Nanobody variants against ribosomal protein eL30

The binder covered a surface formed by the target's N-terminal strand, a central strand with its flanking loops, and the C-terminal helix. The target was the large ribosomal subunit protein eL30 of Methanosarcina acetivorans, and the binder was a 120-residue nanobody. Every structure and binding effect described here was predicted by computation, not measured.

Target sequence: MMKMKINVDKSLIKAVKTGKVIVGANRTIDAAANGSAKMVVLASNCPEDIKKKIQATDIPVLEYEGTSVELGPVCGKPFTIAAMAILDVGESDILAATA

Starting binder: QVQLVESGGGLVQAGGSLRLSCAASGSTSNIKTMGWYRQAPGKQRELVAAIAKGTKIIYGDFVKGRFTISRGNAKNTVYLQMNSLSVEDTAVYYCAAARRTASKEIDVYWGQGTQVTVSS

The two are predicted to dock like this:
Amino acid sequence: MMKMKINVDKSLIKAVKTGKVIVGANRTIDAAANGSAKMVVLASNCPEDIKKKIQATDIPVLEYEGTSVELGPVCGKPFTIAAMAILDVGESDILAATA
Amino acid sequence: QVQLVESGGGLVQAGGSLRLSCAASGSTSNIKTMGWYRQAPGKQRELVAAIAKGTKIIYGDFVKGRFTISRGNAKNTVYLQMNSLSVEDTAVYYCAAARRTASKEIDVYWGQGTQVTVSS
């Protein structure tokens, strides 16, 4: 048996640094709807209308257990992030975190 | 702990098909995501397919519609139907299962892997 632990914040940082992400509610909705997103990350305080639009798509969603104030800096951004899309995970193991 | 047992690998000619199976056992409550990764000699491990809670499915870009991931009737079993195989698909295929153990911590369990070899 092989087991490893994934820290969600570290995995998100890796995806931003080595992969391809887009941020912002409208850009995320578009990426989920057109199928370019591999997964979507939603802050805990993401507005319900945005959340419903994304959850109506087939794209896996990670519900981040922190607010948009926490998610922004985790992704290296000086602003809050309510929603983001991961288009390419790069070297990140974040896809396993859709649990 | 969680144990993953892969089966279904082997030798197949190009253009052929294989079906991989993976069963999870042990403390399997709260496993939400299961999937398949592969690693060829000299290459990094890469995602093949994952199936998350519900019916959310992700495929690696190289799959191009050739592979299909599905869940079995047993909750903690997944399959990978692999069609139109080519030599580039030769690799060890690993089953993976993930569960959340804390607010920002996820345990990922890996199987021992099953060899898939595609001959020309």

Residues are numbered sequentially along each chain, not by an antibody scheme. In the starting design, which was the first running best, CDR3 and the adjoining framework paired backbone to backbone with target M2, M4, I6 and V8. CDR2 lay against target P60, and framework side chains met target K38 and L95.

Mutant 1. A98L/I106F/D107E changed CDR3. Binder A98 had grazed target A96 and A99, I106 had paired with the backbone of target I6 and rested against V8 and A97, and D107 had formed salt bridges with target K3 and K5. Computed binding for this mutant was far weaker. No reliable pose emerged, so contacts could not show which mutation was responsible.

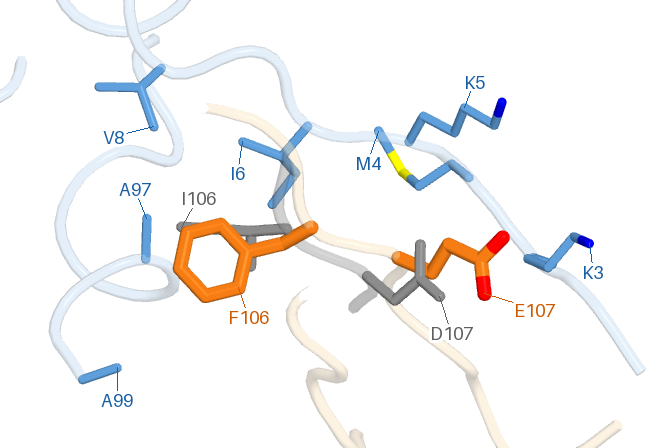
I106F/D107E near target K3, K5, I6, V8 and A97, with old side chains gray, new ones orange and target residues blue. Throughout, dashed lines are the polar contacts of just the one model drawn; the text counts only contacts that most of the models share.

Mutant 2. T33S/A98T/K104T altered binder T33, which had hydrogen-bonded to the backbone of target A99, and the lightly engaged A98. Binder K104 had paired with target V8, hydrogen-bonded to Y64 and formed salt bridges with D9 and E70. Predicted binding to the target dropped. The binder could not be placed with confidence. Losing the lysine's contacts may have contributed, but that mutation was not tested separately.

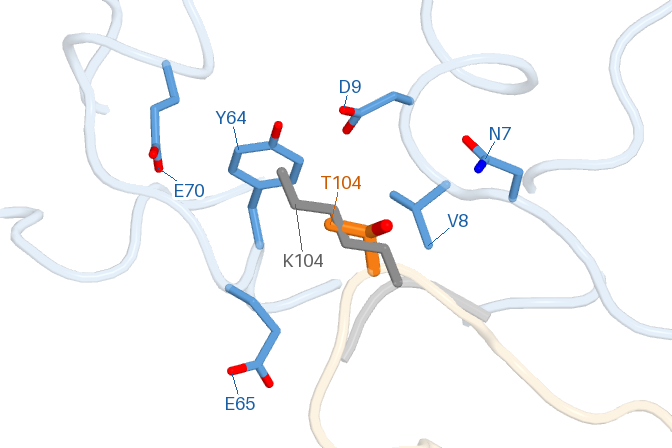
K104T beside target V8, D9, Y64 and E70.

Mutant 3. K56R replaced a CDR2 lysine that had hydrogen-bonded to the backbone of target T57 and leaned on P60. By the model's reckoning, this variant bound about as well as the running best and was not kept. The arginine stayed against target P60 but bonded to the backbone of A99. Binder T33 lost its own bond to that residue, and salt bridges to target E65 and E70 disappeared. New packing on target M1 and A96 may have offset these losses.

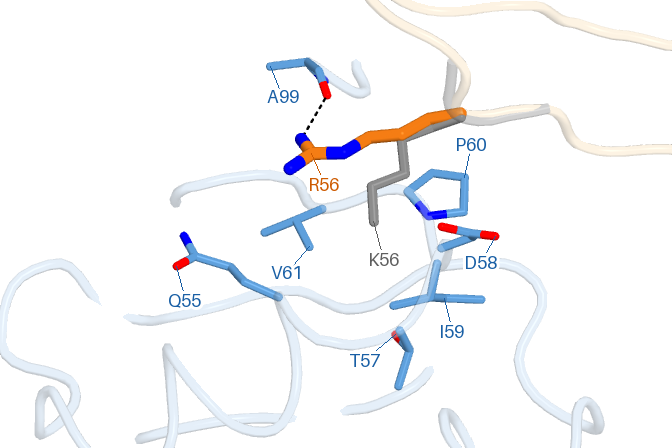
K56R with target T57, P60 and A99.

Mutant 4. A98I/K104N/I106F changed the binder alanine near target A96, the lysine bridging to target D9 and E70, and the isoleucine against target V8 and A97. The computation gave essentially unaltered binding, and the starting design stayed. Binder I98 packed against target A96, N104 kept the backbone pairing and hydrogen-bonded to target D9, and F106 preserved the isoleucine's contacts. In this combination the lysine's salt bridges appeared dispensable, and phenylalanine fitted, making it a less likely sole cause of the loss in mutant 1.

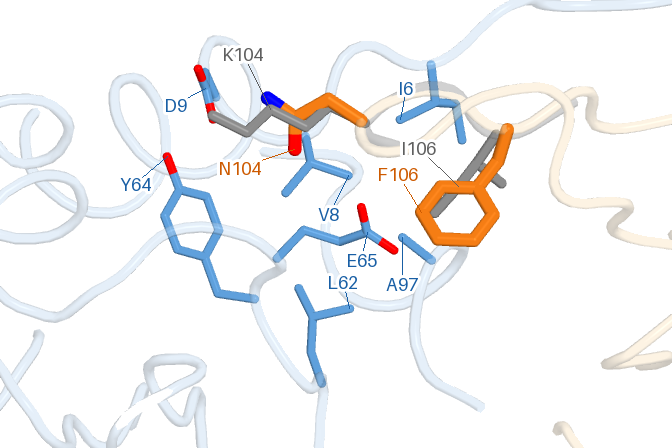
K104N/I106F with target I6, V8, D9 and A97.

Mutant 5. K56I put a branched hydrocarbon in place of the lysine that had reached target T57 and P60. Given this mutation, modelled binding fell sharply, and no dependable pose remained. Isoleucine is shorter and its side chain cannot donate a hydrogen bond, which suggested that this position needed a long polar group to reach the target's backbone.

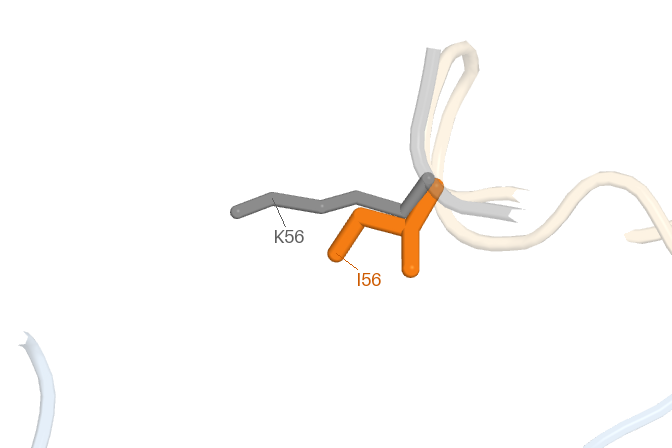
K56I, with the old binder laid onto the new pose and no target residue close enough to draw.

Mutant 6. I58Q made a polar residue of the CDR2 isoleucine that had rested on target P60. The model rated this variant about as good a binder as the running best, which was retained. Glutamine still lay against target P60, so that contact did not seem to require a hydrophobic side chain.

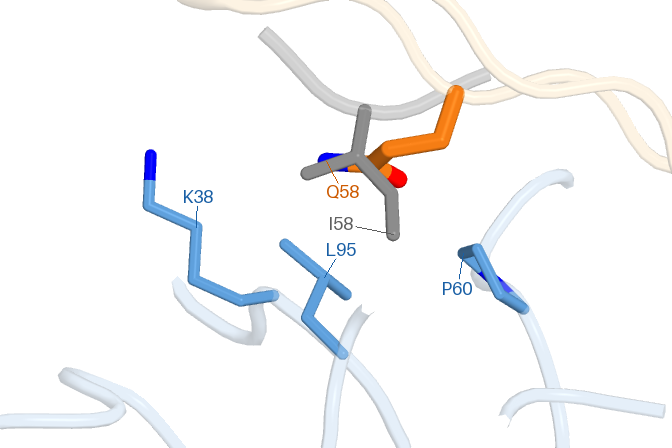
I58Q near target K38, P60 and L95.

Mutant 7. K56R/I58S/K104T changed both CDR2 residues touching target P60, along with the lysine that had engaged target D9, Y64 and E70. Far tighter binding was computed, and this became the running best. Binder R56 now bonded to the backbones of target T57 and I59 and packed against Q55 and V61. Binder S58 stayed on target P60, while T104 kept only its pairing with target V8. Binder Y59 gained a backbone pairing with target D58, and binder Y37 a bond to the backbone of target L95. Since K56R alone had made little difference, the small serine may have let CDR2 settle where arginine could serve, though no mutant isolated that effect.

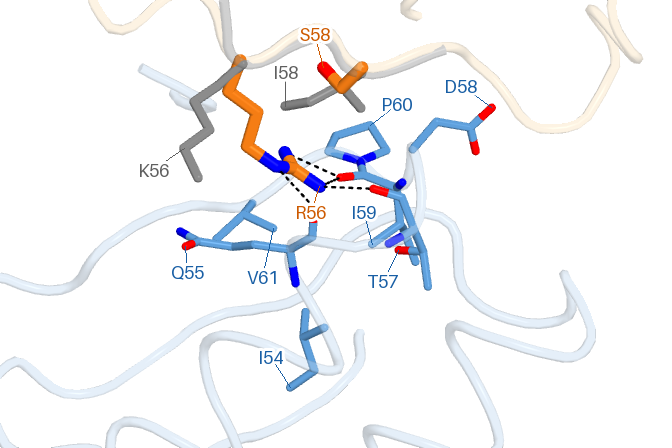
K56R/I58S with target Q55, T57, I59 and P60, the old binder laid onto the new pose.

Mutant 8. K32D/A98T/S103P involved binder K32, which had no lasting target contact, A98, which had brushed target A99, and S103, which had lain against target E65. Predicted binding rose, and all three mutations were carried forward. The contacts explained little: binder D32 remained free of the target, T98 only grazed target A96, and P103 still met target E65. Proline may have stiffened CDR3 in a useful shape.

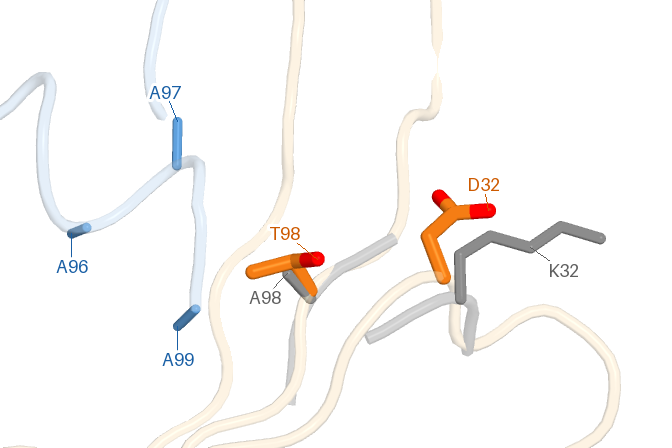
A98T/K32D with target A96, A97 and A99.

Mutant 9. T33S/T98S/P103S placed serines where the binder had touched target A99, A96 (faintly) and E65, respectively. In the model, this variant roughly matched the running best and was not adopted. Binder S33 and S98 both hydrogen-bonded to the backbone of target A99, while S103 made only slight contact with target E65 and R56 lost a bond to target Q55. Gains and losses plausibly cancelled.

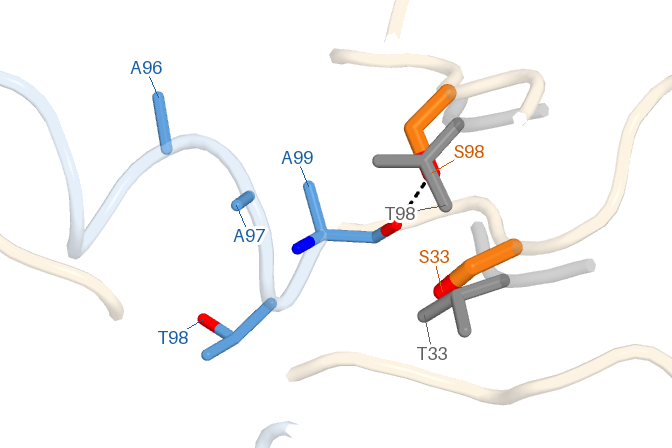
T33S/T98S beside target A96, T98 and A99.

Mutant 10. T98I/T104F/V108I enlarged three CDR3 side chains. Binder T98 had skimmed target A96, T104 had paired with target V8, and V108 had paired with target M4 while contacting I6 and A96. Computed binding was much weaker, with no trustworthy pose. Because isoleucine at binder position 98 had been tolerated in mutant 4, crowding at 104 or 108 seemed likelier, although the backgrounds differed.

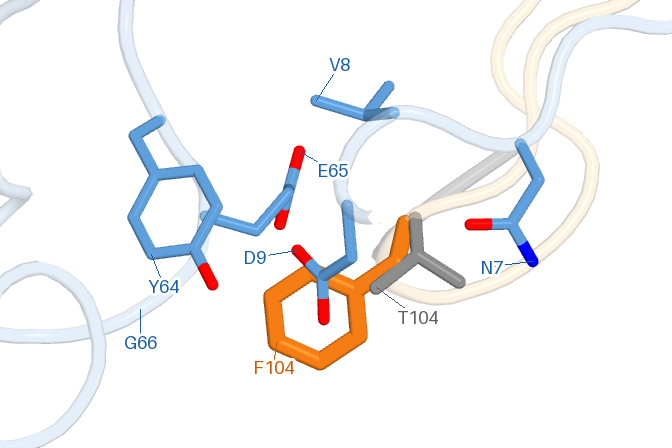
T104F near target V8, D9, Y64 and E65.

Mutant 11. R56T/S58V/Y109N replaced the arginine bonded to the backbones of target Q55, T57 and I59, the serine on target P60 and the tyrosine against target K3. Expected binding dropped steeply, and the model found no convincing placement. Threonine was probably too short to reproduce the arginine's bonds, in line with K56I, but the other mutations could have shared the cost.

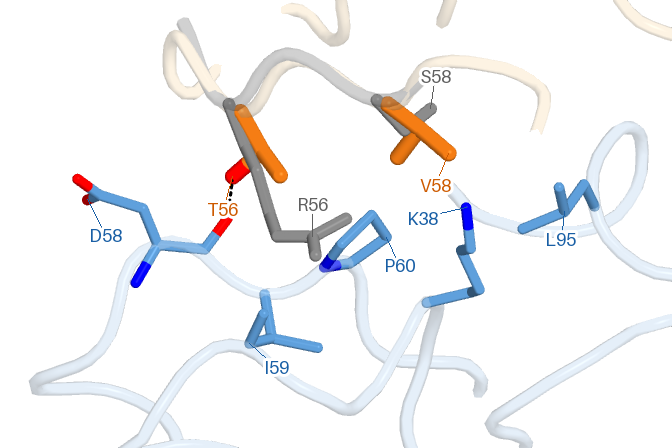
R56T/S58V with target D58, I59 and P60, the old binder laid onto the new pose.

Mutant 12. T33K/I57P/E105I changed binder T33, which had rested on target A99, and two marginal contacts, I57 near target D58 and E105 near target K5 and I6. By the model's reckoning, this was a weaker binder than the running best. Binder K33 reached the backbone of target V61, and I105 packed against target K5 and N7. However, binder R56 shifted toward target A56, losing its bond to T57 and its packing on Q55. Proline may have distorted the backbone next to the arginine.

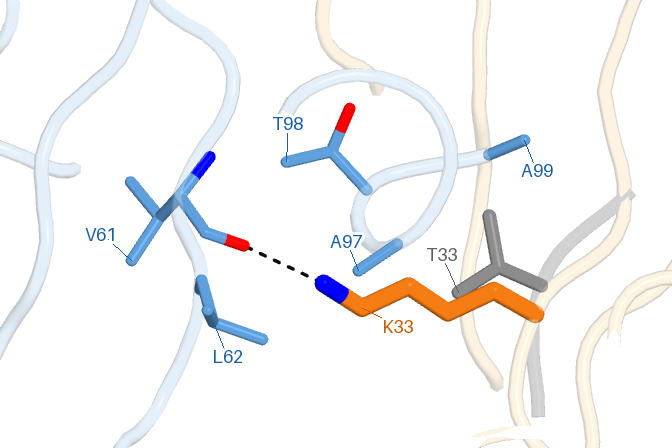
T33K with target V61, T98 and A99.

Mutant 13. S58Y/R100M/D107K altered the serine on target P60, the arginine that had bonded to the backbone of target E63 and bridged to E65, and the aspartate bridging to target K3 and K5. The computation returned far weaker binding and left the pose uncertain. A lysine facing two target lysines, a lost salt bridge to target E65 and a bulky ring in CDR2 were all plausible causes.

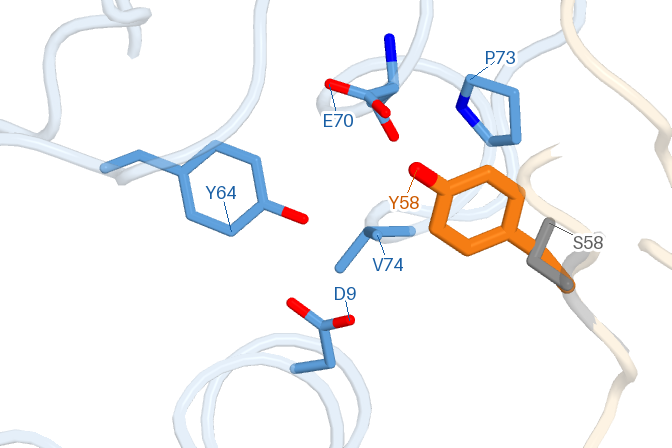
S58Y with target D9, Y64, E70 and P73, the old binder laid onto the new pose.

Mutant 14. T33K/K53S/E105I changed the threonine on target A99, a CDR2 lysine without steady target contact, and the glutamate grazing target K5 and I6. Predicted binding rose slightly, giving a new running best. Binder K33 bonded to the backbone of target V61 while still touching A99, and I105 lay against target K5 and N7. Binder R56 kept its contacts. The comparison pointed to I57P as the liability in mutant 12, though K53S also distinguished the two.

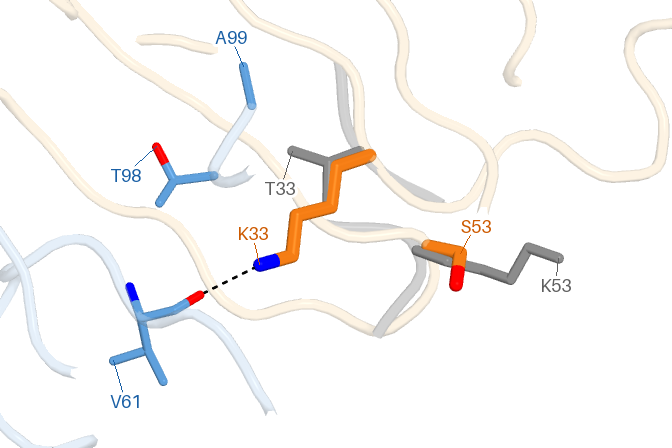
T33K/K53S with target V61, T98 and A99.

Mutant 15. A50L/R56A/Y59N fell within CDR2. Binder A50 had touched target A99, R56 had bonded to target Q55, T57 and I59, and Y59 had paired with and lain against target D58. The model judged this a far weaker binder than the running best and could not position it reliably. Removing the arginine's hydrogen bonds was a likely contributor, and leucine may also have crowded the target's C-terminus.

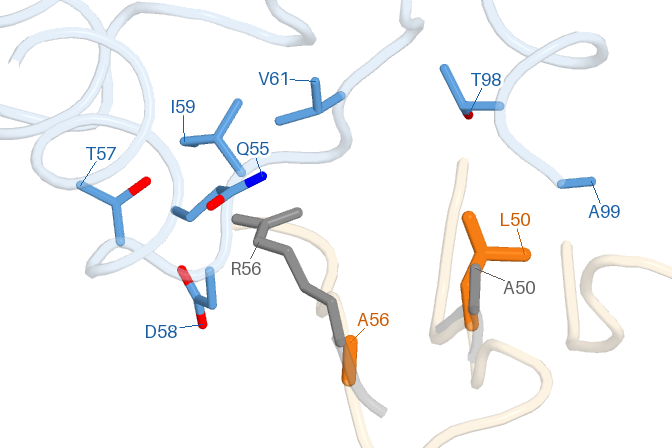
R56A/A50L near target Q55, T57, I59 and A99.

Mutant 16. T104Q lengthened a residue that had paired with the backbone of target V8 and touched D9. Tighter binding was computed, and the mutation was kept. Glutamine retained both contacts, added packing against target Y64 and E65, and hydrogen-bonded to the backbone of E65. Its reach and amide tip probably let it tie CDR3 to a second target segment, which threonine had not done.

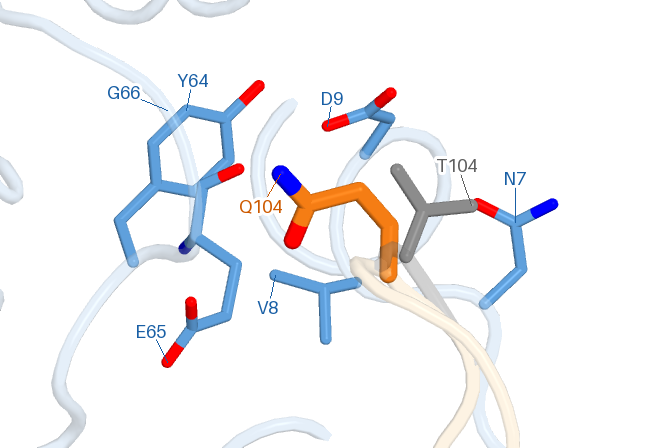
T104Q beside target V8, D9, Y64 and E65.

Mutant 17. K33S/M34R/Q104T replaced the lysine bonded to target V61, a methionine scarcely touching target A99, and the glutamine reaching target Y64 and E65. With these mutations, modelled binding dropped. Binder S33 bonded to the backbone of target A99 instead, R34 remained marginal, and T104 lost the contacts with target Y64 and E65. Reversing the previous mutation probably explained at least part of the decline.

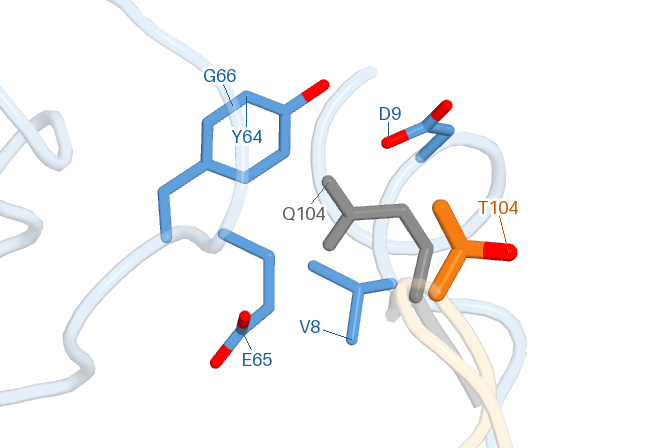
Q104T with target V8, D9, Y64 and E65.

The best design overall was mutant 16, which differed from the start by K32D/T33K/K53S/K56R/I58S/A98T/S103P/K104Q/E105I. It had a confidently modelled interface and was predicted to bind far better than the starting design.

Final binder: QVQLVESGGGLVQAGGSLRLSCAASGSTSNIDKMGWYRQAPGKQRELVAAIASGTRISYGDFVKGRFTISRGNAKNTVYLQMNSLSVEDTAVYYCAATRRTAPQIIDVYWGQGTQVTVSS

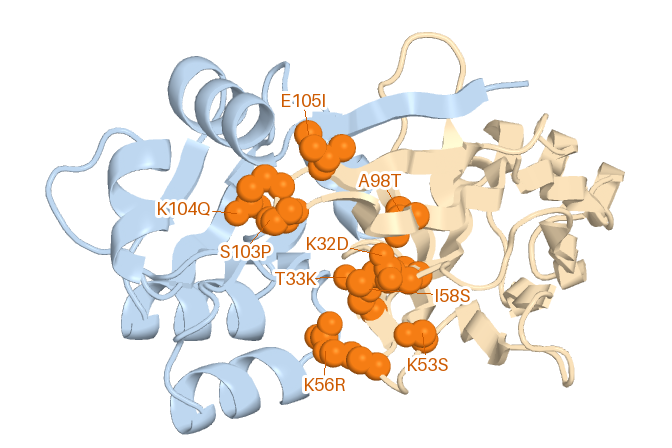
The whole final complex, with the target pale blue, the binder pale orange and side chains that differ from the start as orange spheres.

The predictions favored a binder whose positions 104, 106, 108 and 110 paired with the target's N-terminal backbone. Along that stretch, the best design had hydrophobic residues at 105, 106 and 108, and aspartate at 107 facing target K3 and K5. Glutamine at 104, reaching target Y64 and E65, gave the only gain traced to a single mutation.

In CDR2, the predictions favored a long hydrogen-bond donor at 56 for the backbone of target Q55, T57 and I59, with arginine faring best alongside serine at 58. Binder Y37, L47, A50 and T98 covered the target's C-terminal end, and binder D61 bridged to target K38. Lysine at 33, isoleucine at 105 and proline at 103 were supported only in combinations.

The clearest thing to avoid was a short or nonpolar side chain at binder position 56. Proline at 57, aromatic bulk at 58 or 104, and positive charge at 107 also accompanied weaker predicted binding, although each was tried only with other mutations.